Biochemist: What surface does this nanobody cover on its target, a histidine phosphatase family protein from Actinomycetes?

The target sequence is: MTTIFIARHGETVWHAENRYAGVSDITLTEHGLEQARALAAWAKDANLDAVYSSPLQRATTTAGAAAEAANVQLSVDARLMEIDWGQGEGLTRDEMAAAFPAAYESFVANPASSPLPGGESGQAAIERAMPALDEIVLRYPAGRVLVVGHSTLTRLVIATVTGMDLDRYRSTMPHVGNCTLTILRFSPTGTALLGFNLPTS

The starting nanobody is: QVQLQESGGGLVQAGGSLRLSCAASGSIETIRMMGWYRQAPGKQREFVAISLRRATIYAGSVKGRFTISRDNAKNTVYLQMNSLEPEDTAVYYCNVIYLGRSYWGQGTQVTVSA

Co-folded model of the target and the binder:
Amino acid sequence: MTTIFIARHGETVWHAENRYAGVSDITLTEHGLEQARALAAWAKDANLDAVYSSPLQRATTTAGAAAEAANVQLSVDARLMEIDWGQGEGLTRDEMAAAFPAAYESFVANPASSPLPGGESGQAAIERAMPALDEIVLRYPAGRVLVVGHSTLTRLVIATVTGMDLDRYRSTMPHVGNCTLTILRFSPTGTALLGFNLPTS
Amino acid sequence: QVQLQESGGGLVQAGGSLRLSCAASGSIETIRMMGWYRQAPGKQREFVAISLRRATIYAGSVKGRFTISRDNAKNTVYLQMNSLEPEDTAVYYCNVIYLGRSYWGQGTQVTVSA
Repeated sequence: MTTIFIARHGETVWHAENRYAGVSDITLTEHGLEQARALAAWAKDANLDAVYSSPLQRATTTAGAAAEAANVQLSVDARLMEIDWGQGEGLTRDEMAAAFPAAYESFVANPASSPLPGGESGQAAIERAMPALDEIVLRYPAGRVLVVGHSTLTRLVIATVTGMDLDRYRSTMPHVGNCTLTILRFSPTGTALLGFNLPTS
Repeated sequence: QVQLQESGGGLVQAGGSLRLSCAASGSIETIRMMGWYRQAPGKQREFVAISLRRATIYAGSVKGRFTISRDNAKNTVYLQMNSLEPEDTAVYYCNVIYLGRSYWGQGTQVTVSA
């Protein structure tokens, strides 16, 4: 059995304004760095075999601290990136509603199947993300692995492994805290959700 | 099935430049994610850069020295590598993510001498 801990990256410079960050490569705030250090303190004692990360700076900075503390290698995999929000990148919800009101209303109603203009569907994101997790399971069949990723991708992974309609991810799981843990256990008989949105301390 | 052909590797002195290319073939209409990884002897394969339709992302160790670009009409991704250092010595692998599957080239050797 493989245990995958998925941590959301630390707070970013767009967090205070609630601006959507998908493929936009923004950086952590000072508070985000403090959160990354707290995750690293957890990682030191977590008996991790590896740390994986999205290539986006907010994720690699958070993951780098944890990998160093756990004394394990950091692997970066582009399939672990956040949803590409397309024309929604860098916008607030109010700005989206003003800029493309019909598309925004469809997105709010069906956030996985009705992406923002030019954006990635939830299905496309899962089609790239789940194989990355499966490869980790194959490489570490009895291991403990930290994956530093993103809020929406994490909720889509949870929806997938639980059989939830992907369009329900936001209504069912409206919040994922920075540097909180989601715990998945992979086995030949299925995947267990052992925890969601757990603080490290 | 997507097939990838890398070219452009070779031997270069430190401070020099190389340009890698990778052409994707096989009934492909849209490739959203094209990029490069590298593997030095005895090391794990590591991320170098990826080109998305509207964004480019680089590993910190190559940022400012390497530039990824693409030609969508040719389904080809390029990696311009400037200011090369001995630490950049590796086999460079083209990577394409298409319809949820990851495709890899056979690799091209880059050797940077002191």

Structural biologist: It covers a strand and neighbouring loops and helices, where nonpolar target residues such as V23, P55, A78 and M81 lie among charged ones. All three CDRs and part of the framework take part. Numbering is sequential along each chain, rather than by an antibody scheme. The structures and binding outcomes are all computed, not measured.

Biochemist: What does S102→R do in the binder's CDR3?

Structural biologist: Predicted affinity falls sharply. The serine only grazes target R79, and arginine could bring crowding and charge repulsion there. That is tentative, because this variant cannot be placed reliably on the target. Serine stays.

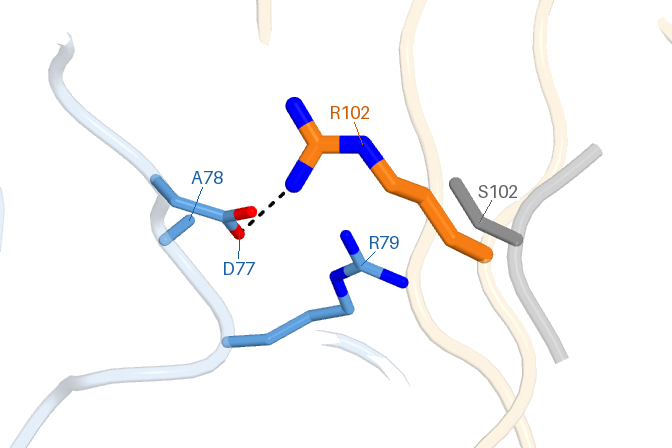
S102→R beside target D77, A78 and R79, with the old side chain gray, the new one orange and target residues blue. Throughout, dashed lines are the polar contacts of just the one model drawn; the text counts only contacts that most of the models share.

Biochemist: And G100→S, in the same loop?

Structural biologist: It is a poorer predicted binder. Glycine skims target E127, R128 and P131, whereas serine rests against E127, and binder Q44 gains a hydrogen bond to target Q73. Those gains don't explain the decline; perhaps serine suits the loop's shape less well. Glycine stays.

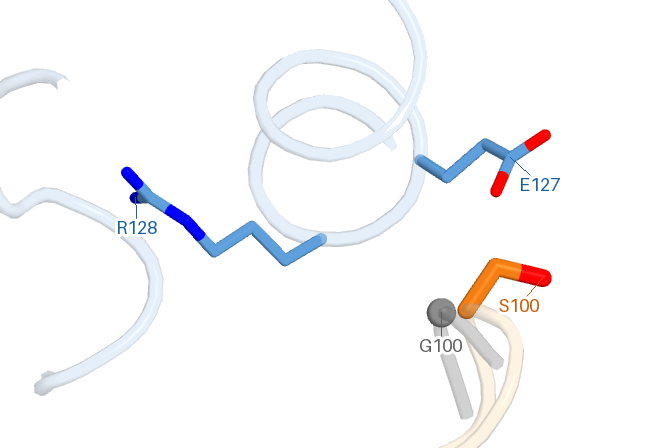
G100→S with target E127 and R128.

Biochemist: What about G100→N?

Structural biologist: Predicted binding is greatly reduced, so the starting design remains the running best. Asparagine also lies against target E127, while binder A55 loses contact with target V23. The larger side chain may disturb how the binder sits.

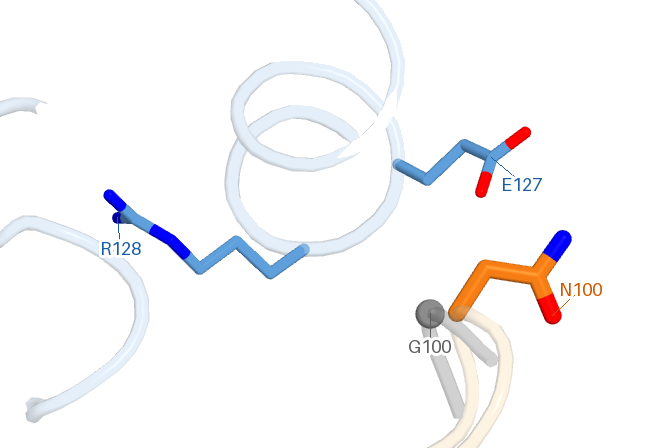
G100→N with target E127 and R128.

Biochemist: How does I50→V fare in CDR2?

Structural biologist: Predicted affinity rises, making this the running best. Isoleucine hardly engages target A78, but valine nestles against both A78 and M81. Being one carbon smaller may let it fit this nonpolar patch more comfortably.

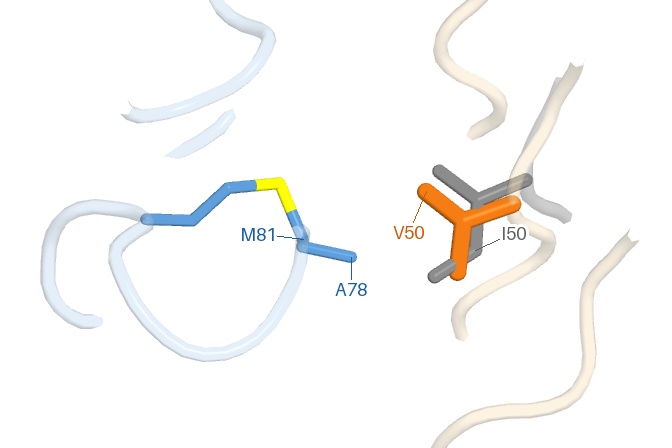
I50→V with target A78 and M81.

Biochemist: What happens with L52→G nearby?

Structural biologist: It is predicted to be very harmful. Leucine contacts target V23 and M81, while glycine has no lasting partner, probably leaving that hydrophobic surface uncovered. Binder R54 gains a salt bridge to target D84, apparently too little to compensate. Leucine stays.

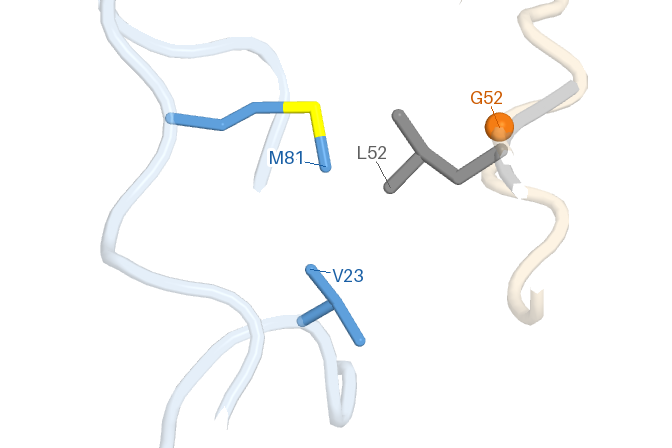
L52→G with target V23 and M81.

Biochemist: And L99→G in CDR3?

Structural biologist: Predicted binding is essentially unchanged. Neither residue holds a consistent contact with the target in this design, so there is presumably little to lose. The running best keeps leucine.

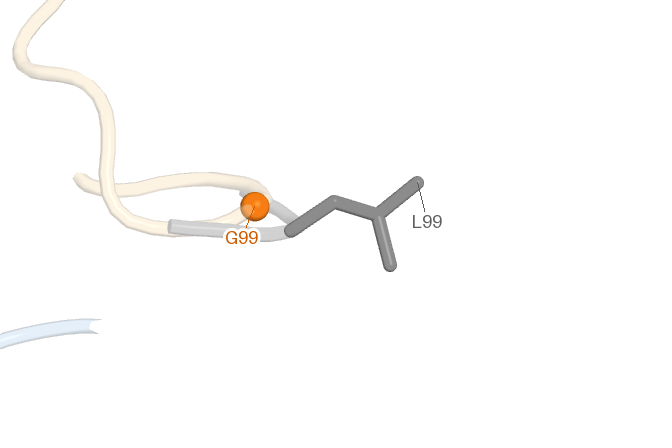
L99→G, with no target residue near enough to draw.

Biochemist: What does A55→E do in CDR2?

Structural biologist: It is predicted to be harmless, but offers no clear gain and isn't kept. Contact moves from target V23 to the more polar S24. Binder M33 picks up target M81 and R128, and binder R54 hydrogen-bonds to the target's G86 backbone, but M33 and V50 both lose target A78. These changes may cancel out.

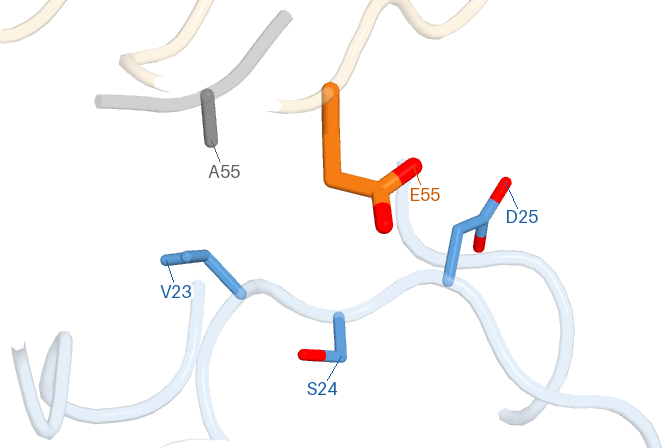
A55→E with target V23, S24 and D25.

Biochemist: What about R32→K in CDR1, together with I97→V and G100→P in CDR3?

Structural biologist: This is a better predicted binder, and all three mutations enter the running best. Arginine's salt bridge to target D84 gives way to one from lysine to target E120. Valine keeps isoleucine's contact with target R79, and proline, like glycine, only brushes target E127 and P131. Binder M33 gains target R128, and binder L99 now reaches target A124 and E127. The new charge pairing or a stiffer CDR3 could help, but no mutation can be credited alone.

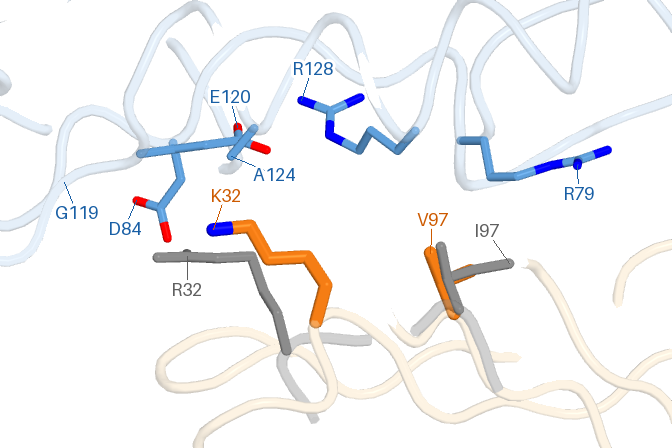
R32→K and I97→V with target R79, D84, E120, A124 and R128.

Biochemist: How does I57→L fare in CDR2?

Structural biologist: It is expected to be a much weaker binder, so isoleucine stays. Both isomers contact target D25 and L56, but leucine trades P55 for M81. Binder K32 loses its salt bridge to target E120, although binder Q44, R53 and S102 gain hydrogen bonds. Branching close to the backbone may be what fits beside P55.

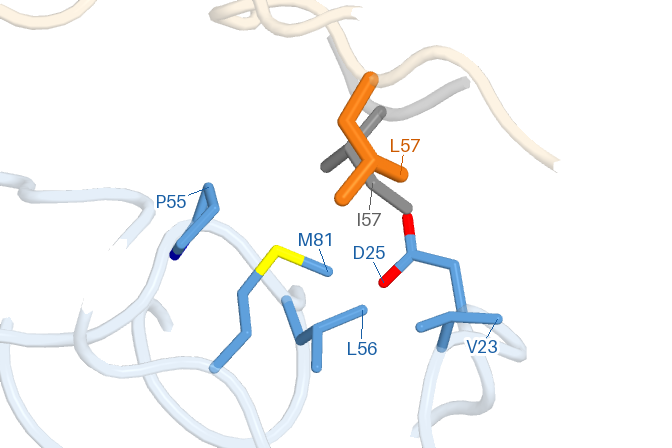
I57→L with target V23, D25, P55, L56 and M81.

Biochemist: And L52→G on this running best?

Structural biologist: Predicted affinity again falls steeply, and the mutation is dropped. The contacts with target V23 and M81 vanish, while binder S102 gains a hydrogen bond to target R79. The same result in two backgrounds suggests that position 52 needs a side chain.

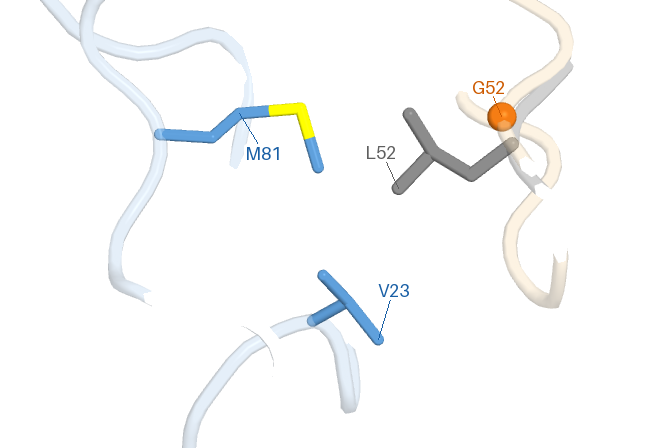
L52→G with target V23 and M81.

Biochemist: What comes of combining V50→I, R54→T and A55→V in CDR2?

Structural biologist: Predicted binding is greatly reduced, and none is kept. Positions 50 and 55 still meet target A78 and V23, respectively. R54, however, makes a salt bridge to target D84 and hydrogen bonds to the backbone at G86 and G118, all of which threonine loses. Binder R53 takes over D84, and binder M33 loses target R128. Losing R54's network is a plausible cause, but the variant also reverses the favorable mutation at 50.

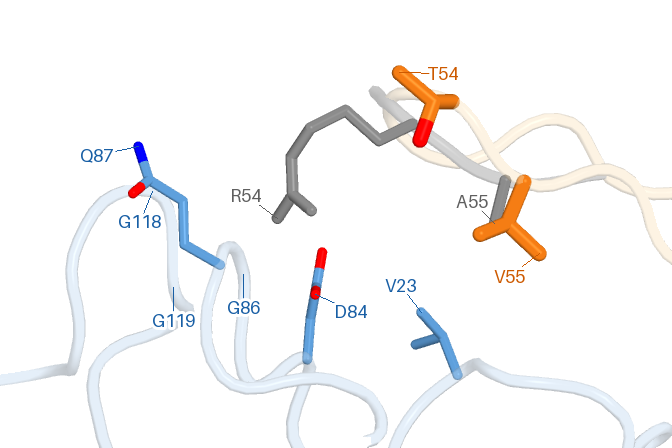
R54→T and A55→V with target V23, D84, G86 and G118.

Biochemist: What about S102→L in CDR3?

Structural biologist: It is a far poorer predicted binder, so serine stays. Both residues lie against target R79, while binder K32 loses some contact with target E120. That hardly explains so large a drop. Since arginine also fares badly here, bulk may matter more than charge.

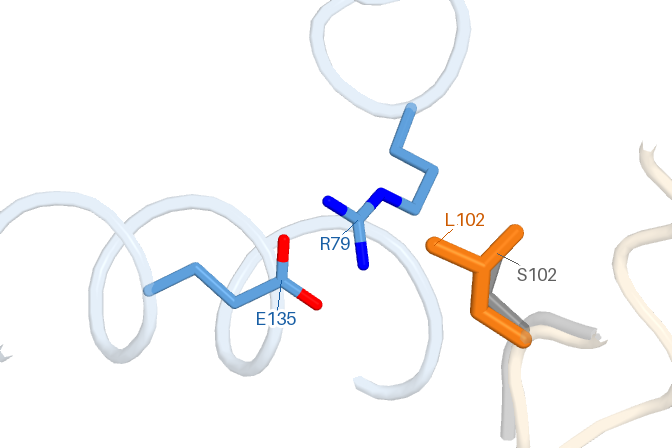
S102→L with target R79 and E135.

Biochemist: And L52→T in CDR2?

Structural biologist: Predicted binding is improved, and this becomes the running best. Threonine keeps target M81 but gives up V23, while binder R54 settles against target V23 and D84. Unlike glycine, threonine may be large enough to cover M81, yet still leave the arginine room.

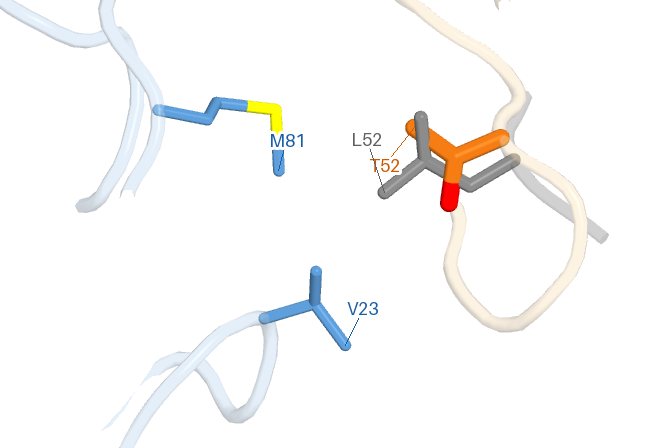
L52→T with target V23 and M81.

Biochemist: What does A55→N do in that loop?

Structural biologist: It is expected to be a weaker binder, so alanine stays. Asparagine keeps the contact with target V23 and adds a hydrogen bond to its backbone. However, binder K32 loses its salt bridge to target E120, and binder T52 loses target M81. The local gain seems to cost more elsewhere.

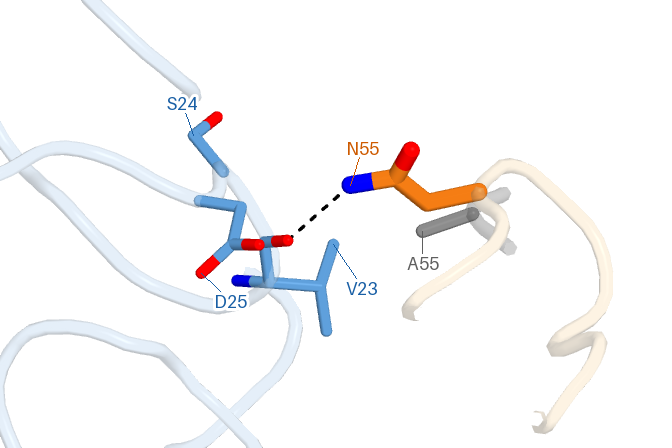
A55→N with target V23, S24 and D25.

Biochemist: And R54→K next door?

Structural biologist: Predicted affinity falls a long way, and arginine stays. Lysine contacts target V23 and E89, but lacks arginine's salt bridge to D84, contact with G86 and hydrogen bond to the G118 backbone. The binder shifts, losing the salt bridge from its K32 to target E120 and the contact from its A55 to target V23. Positive charge alone seems insufficient; arginine's flat guanidinium group can engage several partners at once.

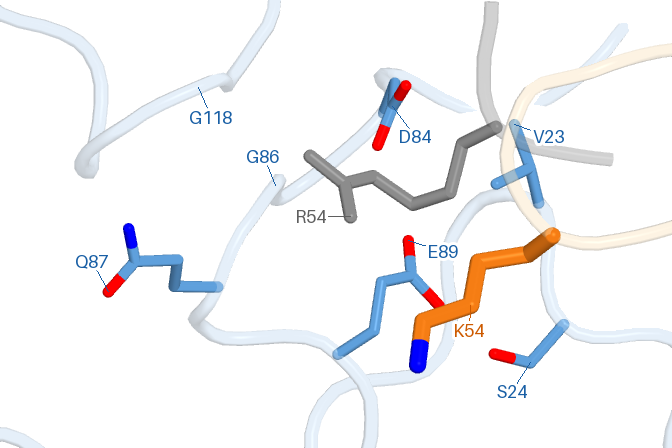
R54→K with target V23, D84, G86, E89 and G118.

Biochemist: Which design is best overall?

Structural biologist: The one carrying R32→K, I50→V, L52→T, I97→V and G100→P. It is a far better predicted binder than the start, with a confidently modelled interface.

Its sequence is: QVQLQESGGGLVQAGGSLRLSCAASGSIETIKMMGWYRQAPGKQREFVAVSTRRATIYAGSVKGRFTISRDNAKNTVYLQMNSLEPEDTAVYYCNVVYLPRSYWGQGTQVTVSA

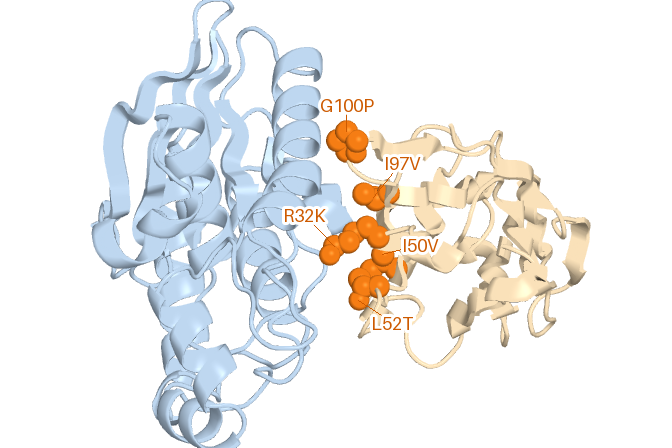
The final complex, with the target pale blue, the binder pale orange and side chains that differ from the start as orange spheres.

Biochemist: So what does this target want from a binder?

Structural biologist: The predictions favor a closely fitted CDR2, with compact V50 and T52 against target A78 and M81, A55 against V23, and I57 against D25, P55 and L56. They also favor arginine at 54, reaching target D84 and the G118 backbone.

Around that core, binder K32 pairs with target E120, V97 meets target R79, and the nonpolar M33 and L99 lie against target R128, although K32, V97 and P100 are supported only as a set. In the framework, Y37 and Q44 hydrogen-bond to the target's A78 backbone and S75, and F47 covers target P55 and V76; no variant tests these three.

The predictions argue against bulk at binder position 102, serine or asparagine at 100, glycine at 52 and asparagine at 55. Even lysine at 54 and leucine at 57 are strongly disfavored, which suggests that side-chain shape matters here beyond charge or hydrophobicity.